# Fitting a minibinder to a STAS/SEC14 domain-containing protein

How can a small protein cover exposed hydrophobic side chains while accommodating the acids around them? That is the problem posed by this site on a STAS/SEC14 domain-containing protein from Cytophagales. Nothing here is measured in a laboratory: every structure and every outcome is a computed prediction.

The target, possibly a single domain of the protein: MIVFENSFIFLDYDEEQSLVMFVYKPETTAHMTDEQFQENMRQYADIVEQNKPTRLIVDNRELRYTIIPEMQDWVSQEIAPRTTALKKLAFIVSKDLFAQVSMEQMMEEKAVSEVYNVRYFDSFDEAKIWVFAKD

The starting binder, 91 residues long: QDFARRVIEDAEEDYDEFVYELSNVGGDEDEVEEFRERFRELFEYFIEKVEKIEEEGEDEEEEIRDEKIRKYVARFFQFLRKIARRFKRNQ

Computed backbone of the complex, before any changes:
């Protein structure tokens, strides 16, 4: 069920599957400001804190925003501590090199990489198979 | 004040060297030009942030402000180098 939506993203929560989907929309994310990125991340953190899902799929295929190091640090400090219920994070890669490299750098930070099992996929189907696979 | 300016000047030299290397990468000229434009925008954003750190730190001790700038610059150039390597690899 979609639990949040704006012009940049939608967030879908499936309680039975213990899954949040975080989806970037086409055409709008290239113009997303740092402040809009932060607001979107706060909404995501609220949903994860409230519902405590164990699985996340992030669909970055339409992501064109570059997460600069200042914003990566902000996520590590202000968002990651709020989302520790998550165990498996599947990212569907962006075709935008800047967005994808910045996302990877952010997820490699020690405060993030030590908490989550993170993997990258070229498709939703591959991401879904992995995120539901038994450990 | 002079520290931030020196940092920016050093960064501009590194940036110029990288842009020159892009002319030698080969591949699709339209892709290289699009990458160069995006990279330039990111670099300009970097300059604005260094200036902002200096401006917001006017009330701080010079050593504390300069250390913030030094850390920011190091982190940002690590990021720029990763992007550049990935682009060259993809060509």
């Amino acid at each position: 069920m979609i639990v949040f939506e704006n012009s940049f993203i939608f967030l879908d929560y499936d309680e039975e599957q213990s899954l949040v989907m975080f989806v970037y929309k086409p055409e709008t994310t290239a113009h997303m400001t740092d402040e809009q990125f932060q607001e979107n991340m706060r909404q995501y953190a609220d949903i994860v804190e409230q519902n405590k899902p164990t699985r996340l799929i992030v669909d970055n295929r339409e992501l064109r925003y570059t997460i600069i190091p200042e914003m990566q640090d902000w996520v590590s400090q202000e968002i990651a501590p709020r989302t520790t219920a998550l165990k498996k994070l599947a990212f569907i890669v962006s075709k935008d090199l800047f967005a994808q490299v910045s996302m990877e750098q952010m997820m490699e930070e020690k405060a993030v990489s030590e908490v989550y099992n993170v993997r990258y996929f070229d498709s939703f189907d591959e991401a879904k198979i992995w995120v539901f696979a038994k450990d | 004040q002079d520290f931030a300016r020196r940092v920016i000047e050093d960064a501009e030299e590194d940036y110029d060297e990288f842009v020159y290397e892009l002319s030698n990468v080969g591949g699709d000229e339209d892709e290289v030009e699009e990458f160069r434009e995006r990279f330039r925008e990111l670099f300009e954003y970097f300059i604005e942030k260094v200036e902002k750190i200096e401006e917001e730190g006017e009330d701080e001790e010079e050593e504390i402000r300069d250390e913030k700038i030094r850390k920011y610059v190091a982190r940002f150039f690590q990021f720029l180098r990763k992007i550049a390597r990935r682009f060259k690899r993809n060509q």

The binder's second and third helices face the target's hydrophobic Ile68, Pro69, Leu97, Phe98 and Val101, which are bordered by Glu70, Asp73, Asp96, Glu104, Glu108 and Glu109. Each step makes its swaps in the parent sequence, the best binder so far, and is compared with it. Swaps are always in the binder, and the residues they touch are the target's.

## Step 1: phenylalanine 76 to tyrosine, isoleucine 83 to leucine

On the third helix, Phe76 rests against the target's Ile68 and Pro69, and Ile83 against Phe98 and Val101. What do these conservative swaps do?

They bring a predicted gain and are carried forward. Tyr76 keeps only Pro69, while Leu83 adds Leu97 to its contacts. Leucine's branching farther from the backbone may suit this hydrophobic patch, though either swap could be responsible.

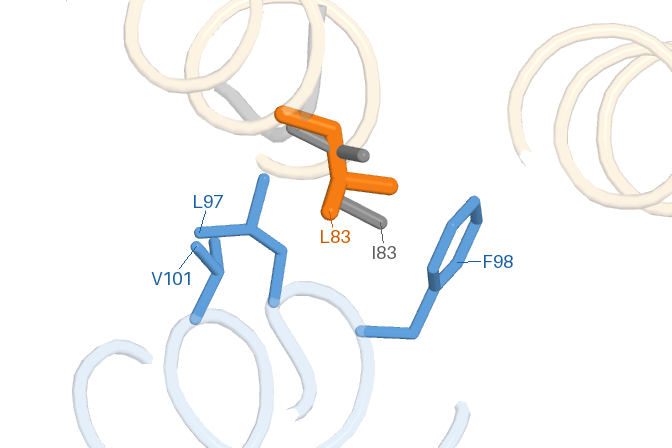
Isoleucine 83 to leucine beside target Leu97, Phe98 and Val101, with the old side chain gray, the new orange and the target's residues blue. Throughout, dashed lines are the polar contacts of just the one model drawn; only those that persist from model to model count as bonds in the text.

## Step 2: tyrosine 45 to tryptophan, arginine 86 to glutamine

Tyr45, on the second helix, touches the target's Ile68 and hydrogen-bonds to Glu70. Arg86 lies over Leu97 and Val101 and forms a salt bridge with Glu104. How does the variant fare?

It is predicted to be harmless, without improving on the parent sequence. Trp45 covers Ile68 and Pro69, while Gln86 only grazes Leu97. Extra packing may offset the lost polar bonds.

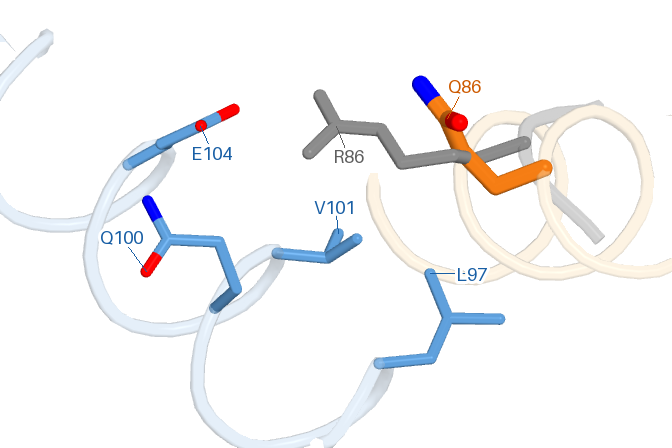
Arginine 86 to glutamine, with target Leu97, Gln100, Val101 and Glu104.

## Step 3: tyrosine 72 to leucine, lysine 82 to arginine

On the third helix, Tyr72 brushes the target's Glu70, while Lys82 touches Val101 and pairs with Glu108. Do the swaps matter?

The pair is predicted to be helpful and is kept. Both new residues make the same contacts as before, so these do not explain the gain. Nearby, the binder's Tyr76 now hydrogen-bonds to target Glu70, which may contribute.

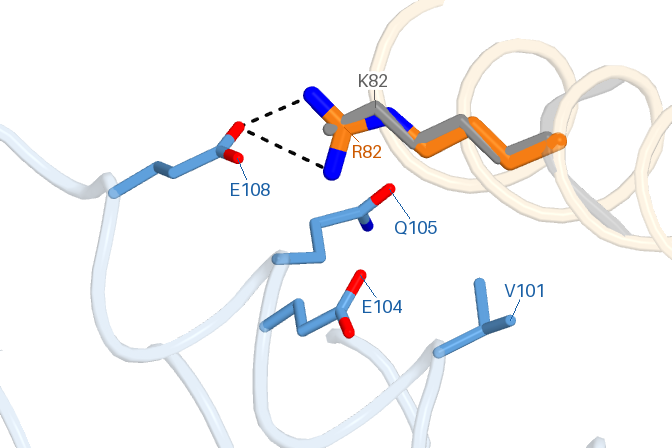
Lysine 82 to arginine, with target Val101, Glu104, Gln105 and Glu108.

## Step 4: phenylalanine 39 to tyrosine, tyrosine 76 to leucine

Phe39, on the second helix, just reaches the target's Phe98. Tyr76 lies against Pro69 and Glu70, bonding to the latter. What follows?

A predicted loss follows, and the swaps are dropped. Tyr39 settles against Phe98, but Leu76 hardly reaches Pro69 and cannot hydrogen-bond through its side chain. Losing the ring and hydroxyl at 76 is the likelier cause.

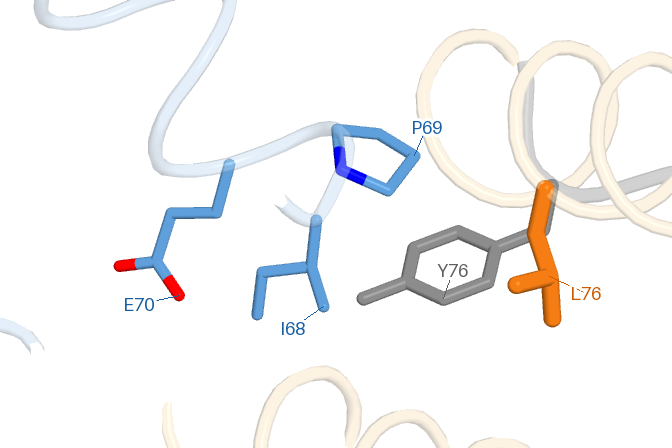
Tyrosine 76 to leucine, with target Ile68, Pro69 and Glu70.

## Step 5: lysine 52 to glutamate, phenylalanine 79 to leucine

Lys52 has no lasting target contact. Phe79, on the third helix, sits among the target's Thr66, Pro69, Val101 and Ser102, with a backbone hydrogen bond to Gln105. What is the effect?

The predicted loss is large, and the binder docks differently. Glu52 stays clear of the target, while Leu79 trades Pro69 and Val101 for Phe98. Leucine may be too small to span the ring's site.

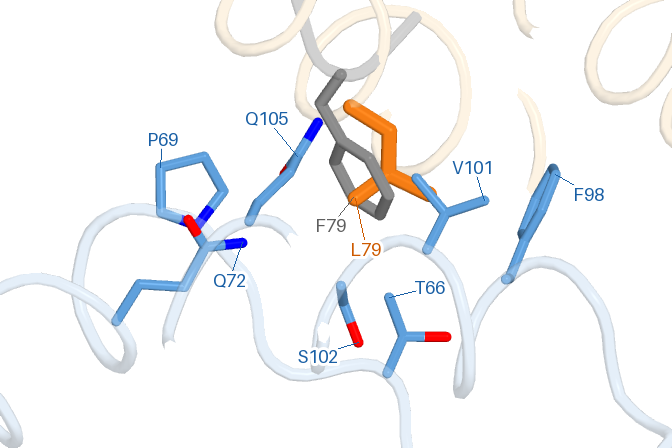
Phenylalanine 79 to leucine, with target Thr66, Pro69, Gln72, Phe98, Val101, Ser102 and Gln105.

## Step 6: arginine 82 to glutamate, arginine 86 to serine

These arginines pair with the target's Glu108 and Glu104, respectively, and both touch Val101. How does replacing them turn out?

It is predicted to be harmful. Glu82 keeps Val101 and Ser86 touches Leu97, but both salt bridges vanish. Since step 2 tolerates losing the bridge at 86, placing an acid at 82, near other acids, may be the costlier swap.

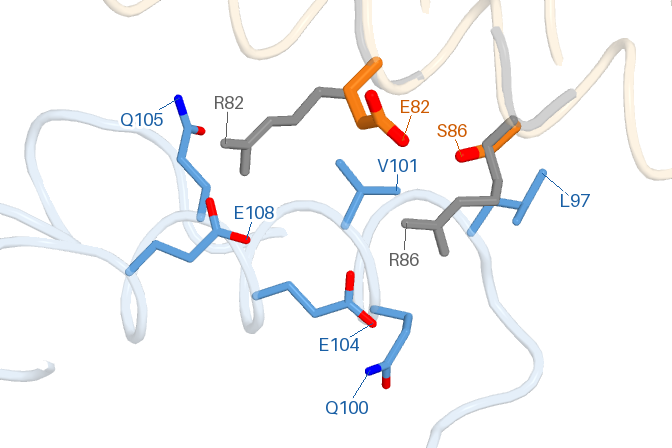
Arginine 82 to glutamate and arginine 86 to serine, with target Leu97, Gln100, Val101, Glu104, Gln105 and Glu108.

## Step 7: tyrosine 45 to valine, phenylalanine 79 to leucine

Tyr45 covers the target's Ile68, and Phe79 spans Thr66, Pro69, Val101 and Ser102. What happens with aliphatic residues in their place?

The result is a large predicted loss. No reliable docking emerges, so new contacts cannot be read. Shrinking both rings probably removes too much hydrophobic packing.

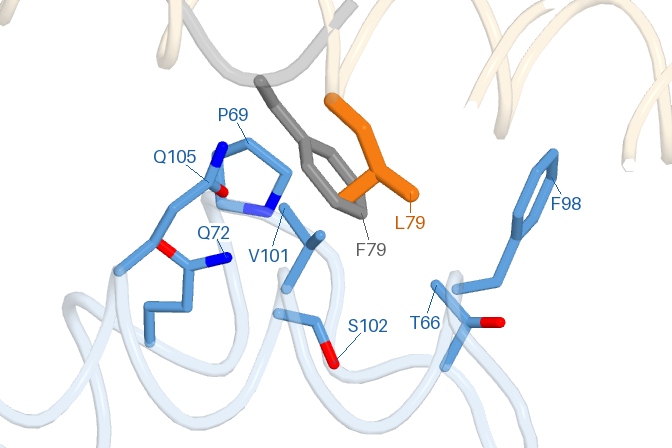
Phenylalanine 79 to leucine, with target Thr66, Pro69, Gln72, Phe98, Val101, Ser102 and Gln105.

## Step 8: lysine 49 to aspartate, glutamine 78 to glycine

Lys49, on the second helix, leans on the target's Glu70, and Gln78, on the third, on Gln105. How do an acid and a glycine compare?

They are predicted to be harmless, and the parent sequence stays. Gly78 scarcely meets Gln105, Asp49 puts like charge beside Glu70, and the binder's Tyr76 loses its hydrogen bond. A new salt bridge from binder Lys52 to target Glu70 may compensate.

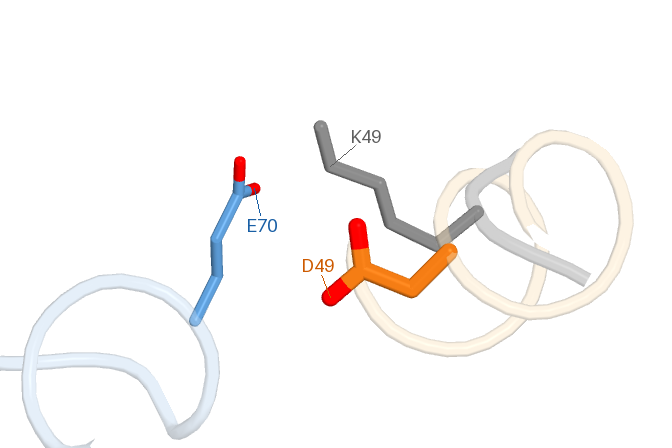
Lysine 49 to aspartate, with target Glu70.

## Step 9: lysine 49 to serine, arginine 75 to lysine

Lys49 still touches the target's Glu70. Arg75, on the third helix, contacts Pro69, hydrogen-bonds to Gln72 and Gln105, and pairs with Asp73 and Glu109. What do shorter side chains do?

They give a predicted gain and enter the parent sequence. Ser49 hydrogen-bonds to Glu70. Lys75 gives up Gln72 but keeps the salt bridges and lies against Asp73. A closer fit to these acids may explain the gain, though neither swap is tested alone.

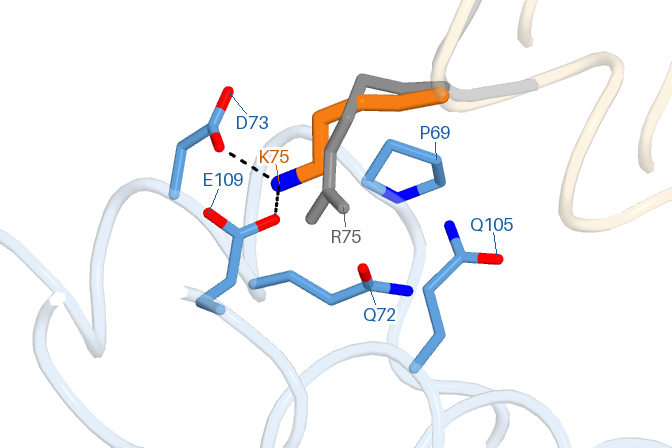
Arginine 75 to lysine, with target Pro69, Gln72, Asp73, Gln105 and Glu109.

## Step 10: glutamate 54 to aspartate, glutamine 78 to lysine

Glu54, on the second helix, makes no regular target contact, and Gln78 touches the target's Gln105. Does anything shift?

The prediction is essentially unchanged, and neither swap is kept. Asp54 remains out of contact, and Lys78 rests on Gln105 without forming a salt bridge, so its charge apparently adds little.

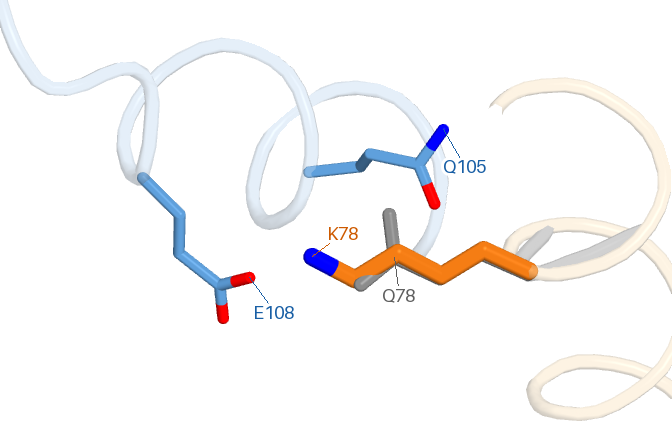
Glutamine 78 to lysine, with target Gln105 and Glu108.

## Step 11: lysine 71 to tyrosine, phenylalanine 77 to methionine

Neither third-helix residue consistently touches the target. What comes of changing them?

The swaps are predicted to be harmless and are not carried forward. Met77 stays away from the target. Tyr71 touches and hydrogen-bonds to Asp73, but binder Lys75 stops packing there, so one contact may simply replace another.

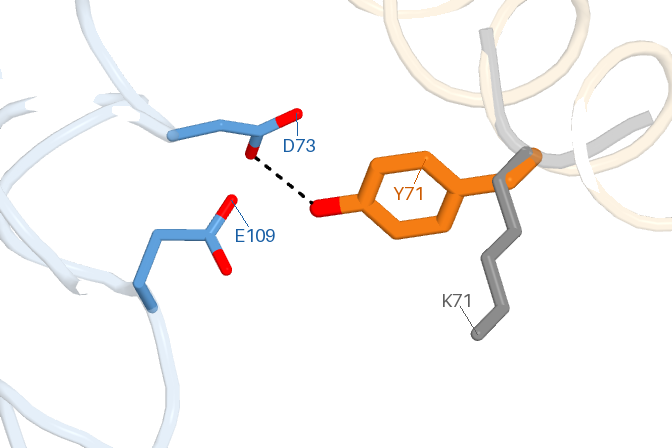
Lysine 71 to tyrosine, with target Asp73 and Glu109.

## Step 12: glutamate 54 to aspartate, phenylalanine 79 to leucine

Glu54 is off the interface, while Phe79 reaches from the target's Pro69 to Val101. How does this pairing do?

It is predicted to be very harmful. The binder repositions, and Leu79 again exchanges Pro69 and Val101 for Phe98. Because Asp54 is tolerated in step 10, the evidence points to Leu79.

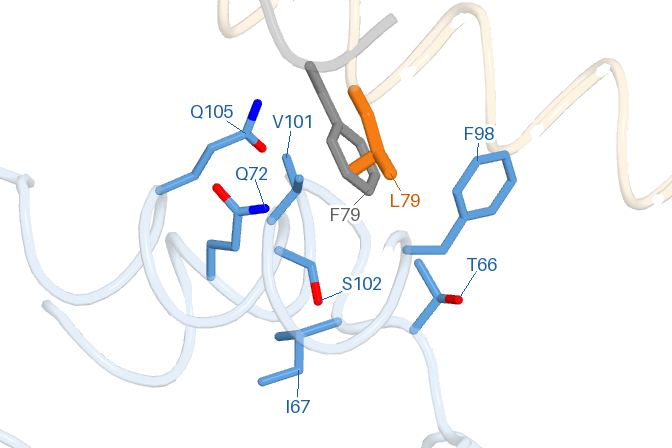
Phenylalanine 79 to leucine, with target Thr66, Ile67, Gln72, Phe98, Val101, Ser102 and Gln105.

## Step 13: serine 49 to asparagine, phenylalanine 79 to leucine

Ser49 hydrogen-bonds to the target's Glu70, and Phe79 holds its place by Pro69 and Val101. What is the outcome?

A large predicted loss results. In the altered docking, Asn49 loses touch with the target and Leu79 moves toward Phe98. The missing ring could account for this, leaving asparagine's own effect unknown.

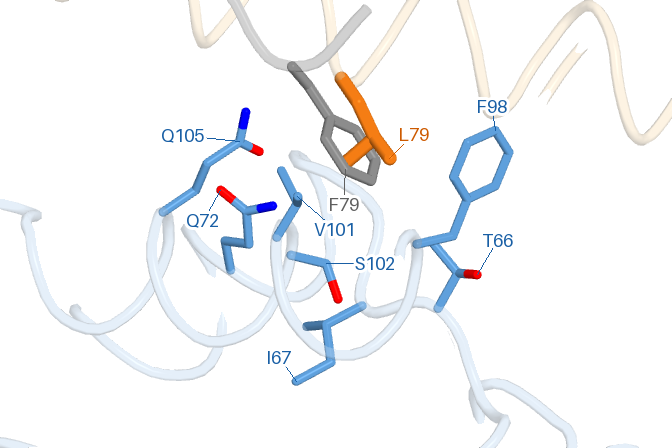
Phenylalanine 79 to leucine, with target Thr66, Ile67, Gln72, Phe98, Val101, Ser102 and Gln105.

## Step 14: phenylalanine 39 to leucine, tyrosine 45 to glutamate

Phe39 grazes the target's Phe98, and Tyr45 covers Ile68. How does the second helix take these swaps?

The variant suffers a large predicted loss, with no dependable placement on the target. A carboxylate is probably a poor cover for hydrophobic Ile68, although Leu39 could also disturb the binder's own packing.

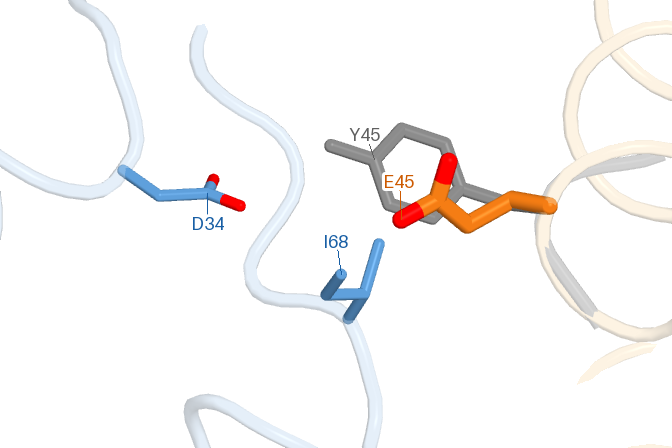
Tyrosine 45 to glutamate, laid onto the parent sequence's pose, with target Asp34 and Ile68.

## Step 15: serine 49 to lysine, leucine 72 to arginine

Ser49 hydrogen-bonds to the target's Glu70, and Leu72 lies against it. What do positive charges do here?

They are predicted to be harmful. Arg72 does form a salt bridge with Glu70, but Lys49 only skims it, and binder Phe79 loses target Pro69. The new bridge may not repay the disturbed packing and lost hydrogen bond.

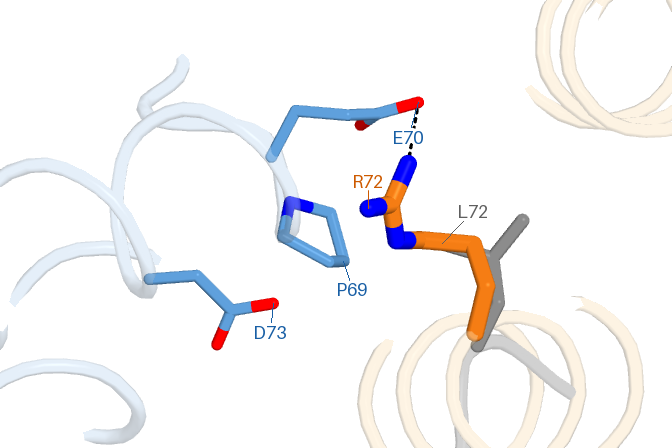
Leucine 72 to arginine, with target Pro69, Glu70 and Asp73.

## Step 16: lysine 75 to histidine, tyrosine 76 to valine

Lys75 pairs with the target's Asp73 and Glu109, Tyr76 bonds to Glu70, and both touch Pro69. Where does this variant land?

It shows a large predicted loss. His75 hydrogen-bonds to Gln72, Gln105 and Glu109 but forms no salt bridge, and Val76 keeps only Pro69. The binder's Ser49 and Leu72 also release Glu70. Mostly uncharged histidine and short valine seem ill suited to this acidic edge.

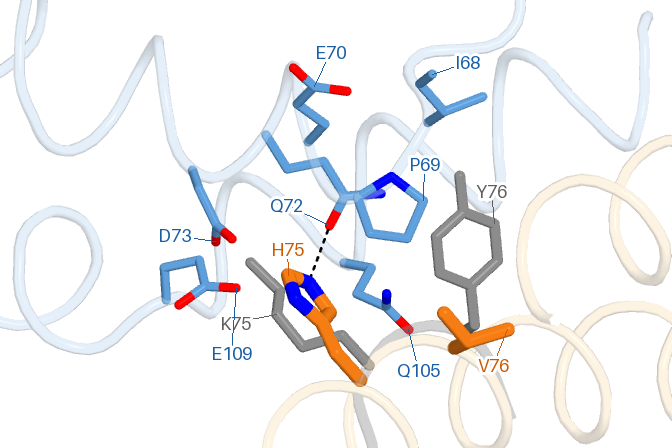
Lysine 75 to histidine and tyrosine 76 to valine, with target Ile68, Pro69, Glu70, Gln72, Asp73, Gln105 and Glu109.

## Step 17: phenylalanine 79 to tryptophan, leucine 83 to lysine

Phe79 sits between the target's Pro69 and Val101, and Leu83 covers Leu97, Phe98 and Val101. What do a bigger ring and a charge bring?

They are predicted to be very harmful, leaving no trustworthy docking. Tryptophan may crowd the site, or lysine may bury a charge against hydrophobic residues. This step cannot separate the two.

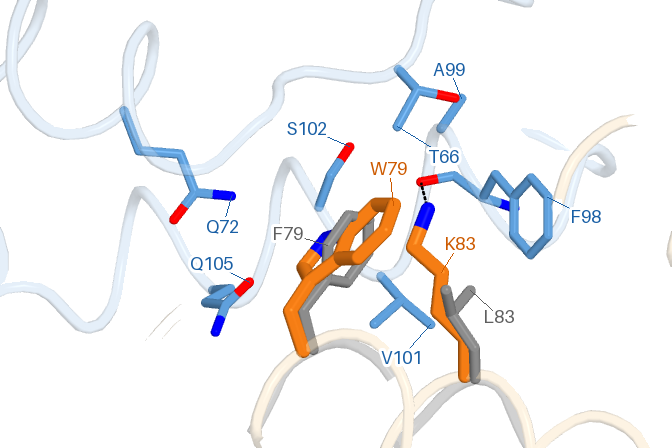
Phenylalanine 79 to tryptophan and leucine 83 to lysine, with target Thr66, Gln72, Phe98, Ala99, Val101, Ser102 and Gln105.

## Step 18: aspartate 2 to serine, phenylalanine 79 to leucine

Asp2 lies in a loop with no stable target contact, while Phe79 touches the target's Thr66, Pro69, Val101 and Ser102. How does this combination compare?

The predicted loss is again large. Ser2 makes no contact, and the binder shifts as Leu79 leaves Pro69 and Val101. Such similar losses with different accompanying swaps strongly implicate Leu79.

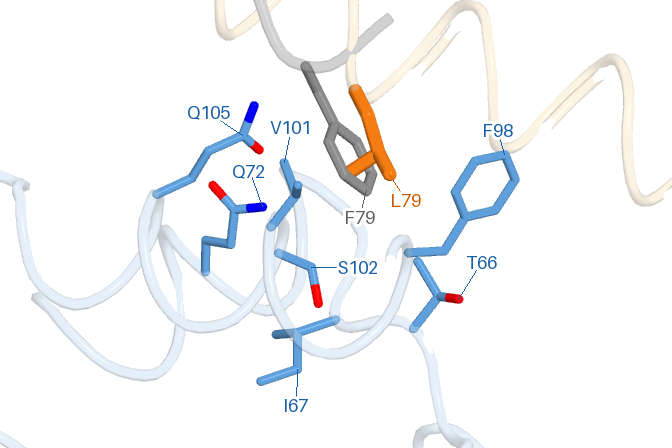
Phenylalanine 79 to leucine, with target Thr66, Ile67, Gln72, Phe98, Val101, Ser102 and Gln105.

## Step 19: phenylalanine 35 to leucine, leucine 72 to phenylalanine

Phe35, on the second helix, covers the target's Leu97 and Phe98, and Leu72 touches Glu70. What does exchanging their identities do?

It produces a large predicted loss. Leu35 keeps only Phe98, Phe72 leaves the target, and the binder's Ser49 and Tyr76 lose their hydrogen bonds to Glu70. Both ends of the interface appear to loosen, so either swap may be responsible.

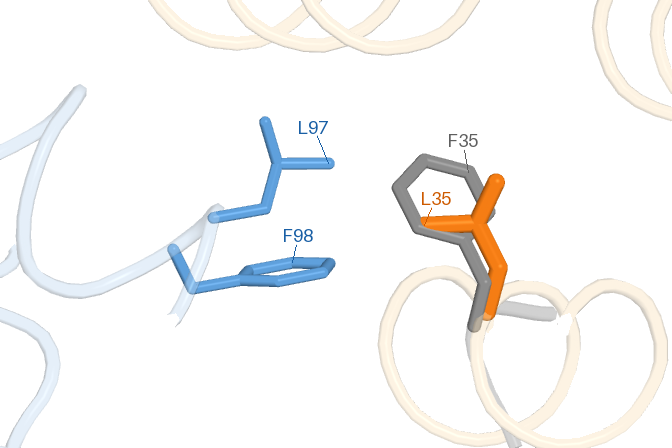
Phenylalanine 35 to leucine, with target Leu97 and Phe98.

## What this target wants from a binder

The best design comes from step 9 and carries Ser49, Leu72, Lys75, Tyr76, Arg82 and Leu83. It shows a large predicted gain over the start, with a confidently modelled interface.

Its sequence: QDFARRVIEDAEEDYDEFVYELSNVGGDEDEVEEFRERFRELFEYFIESVEKIEEEGEDEEEEIRDEKIRKLVAKYFQFLRRLARRFKRNQ

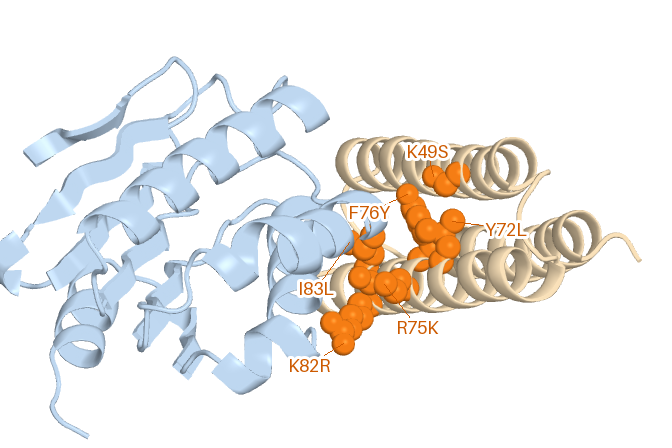
The whole final complex, with the target pale blue, the binder pale orange and side chains that differ from the start as orange spheres.

The predictions most clearly favor phenylalanine at binder position 79, spanning the target's Pro69 and Val101. Around it they favor hydrophobic cover: Phe35 and Leu83 over the target's Leu97 and Phe98, and an aromatic residue at 45 over Ile68. The binder's Leu42 and Phe87 also cover the hydrophobic patch, and its Arg38 pairs with target Asp96, but these three are untested.

At the acidic rim, the predictions favor lysine at 75 for the target's Asp73 and Glu109, and arginine at 82 for Glu108. Target Glu70 is well served by the hydroxyls of binder Ser49 and Tyr76, with Leu72 alongside. Binder positions 54, 71, 77 and 78 appear tolerant, and Arg86's salt bridge may be dispensable.

Above all, the predictions argue against leucine at 79. Less certainly, because the swaps come in pairs, they disfavor charge at 45 or 83, an acid at 82, histidine at 75, arginine or phenylalanine at 72, and aliphatic replacements for the rings at 35, 45 and 76.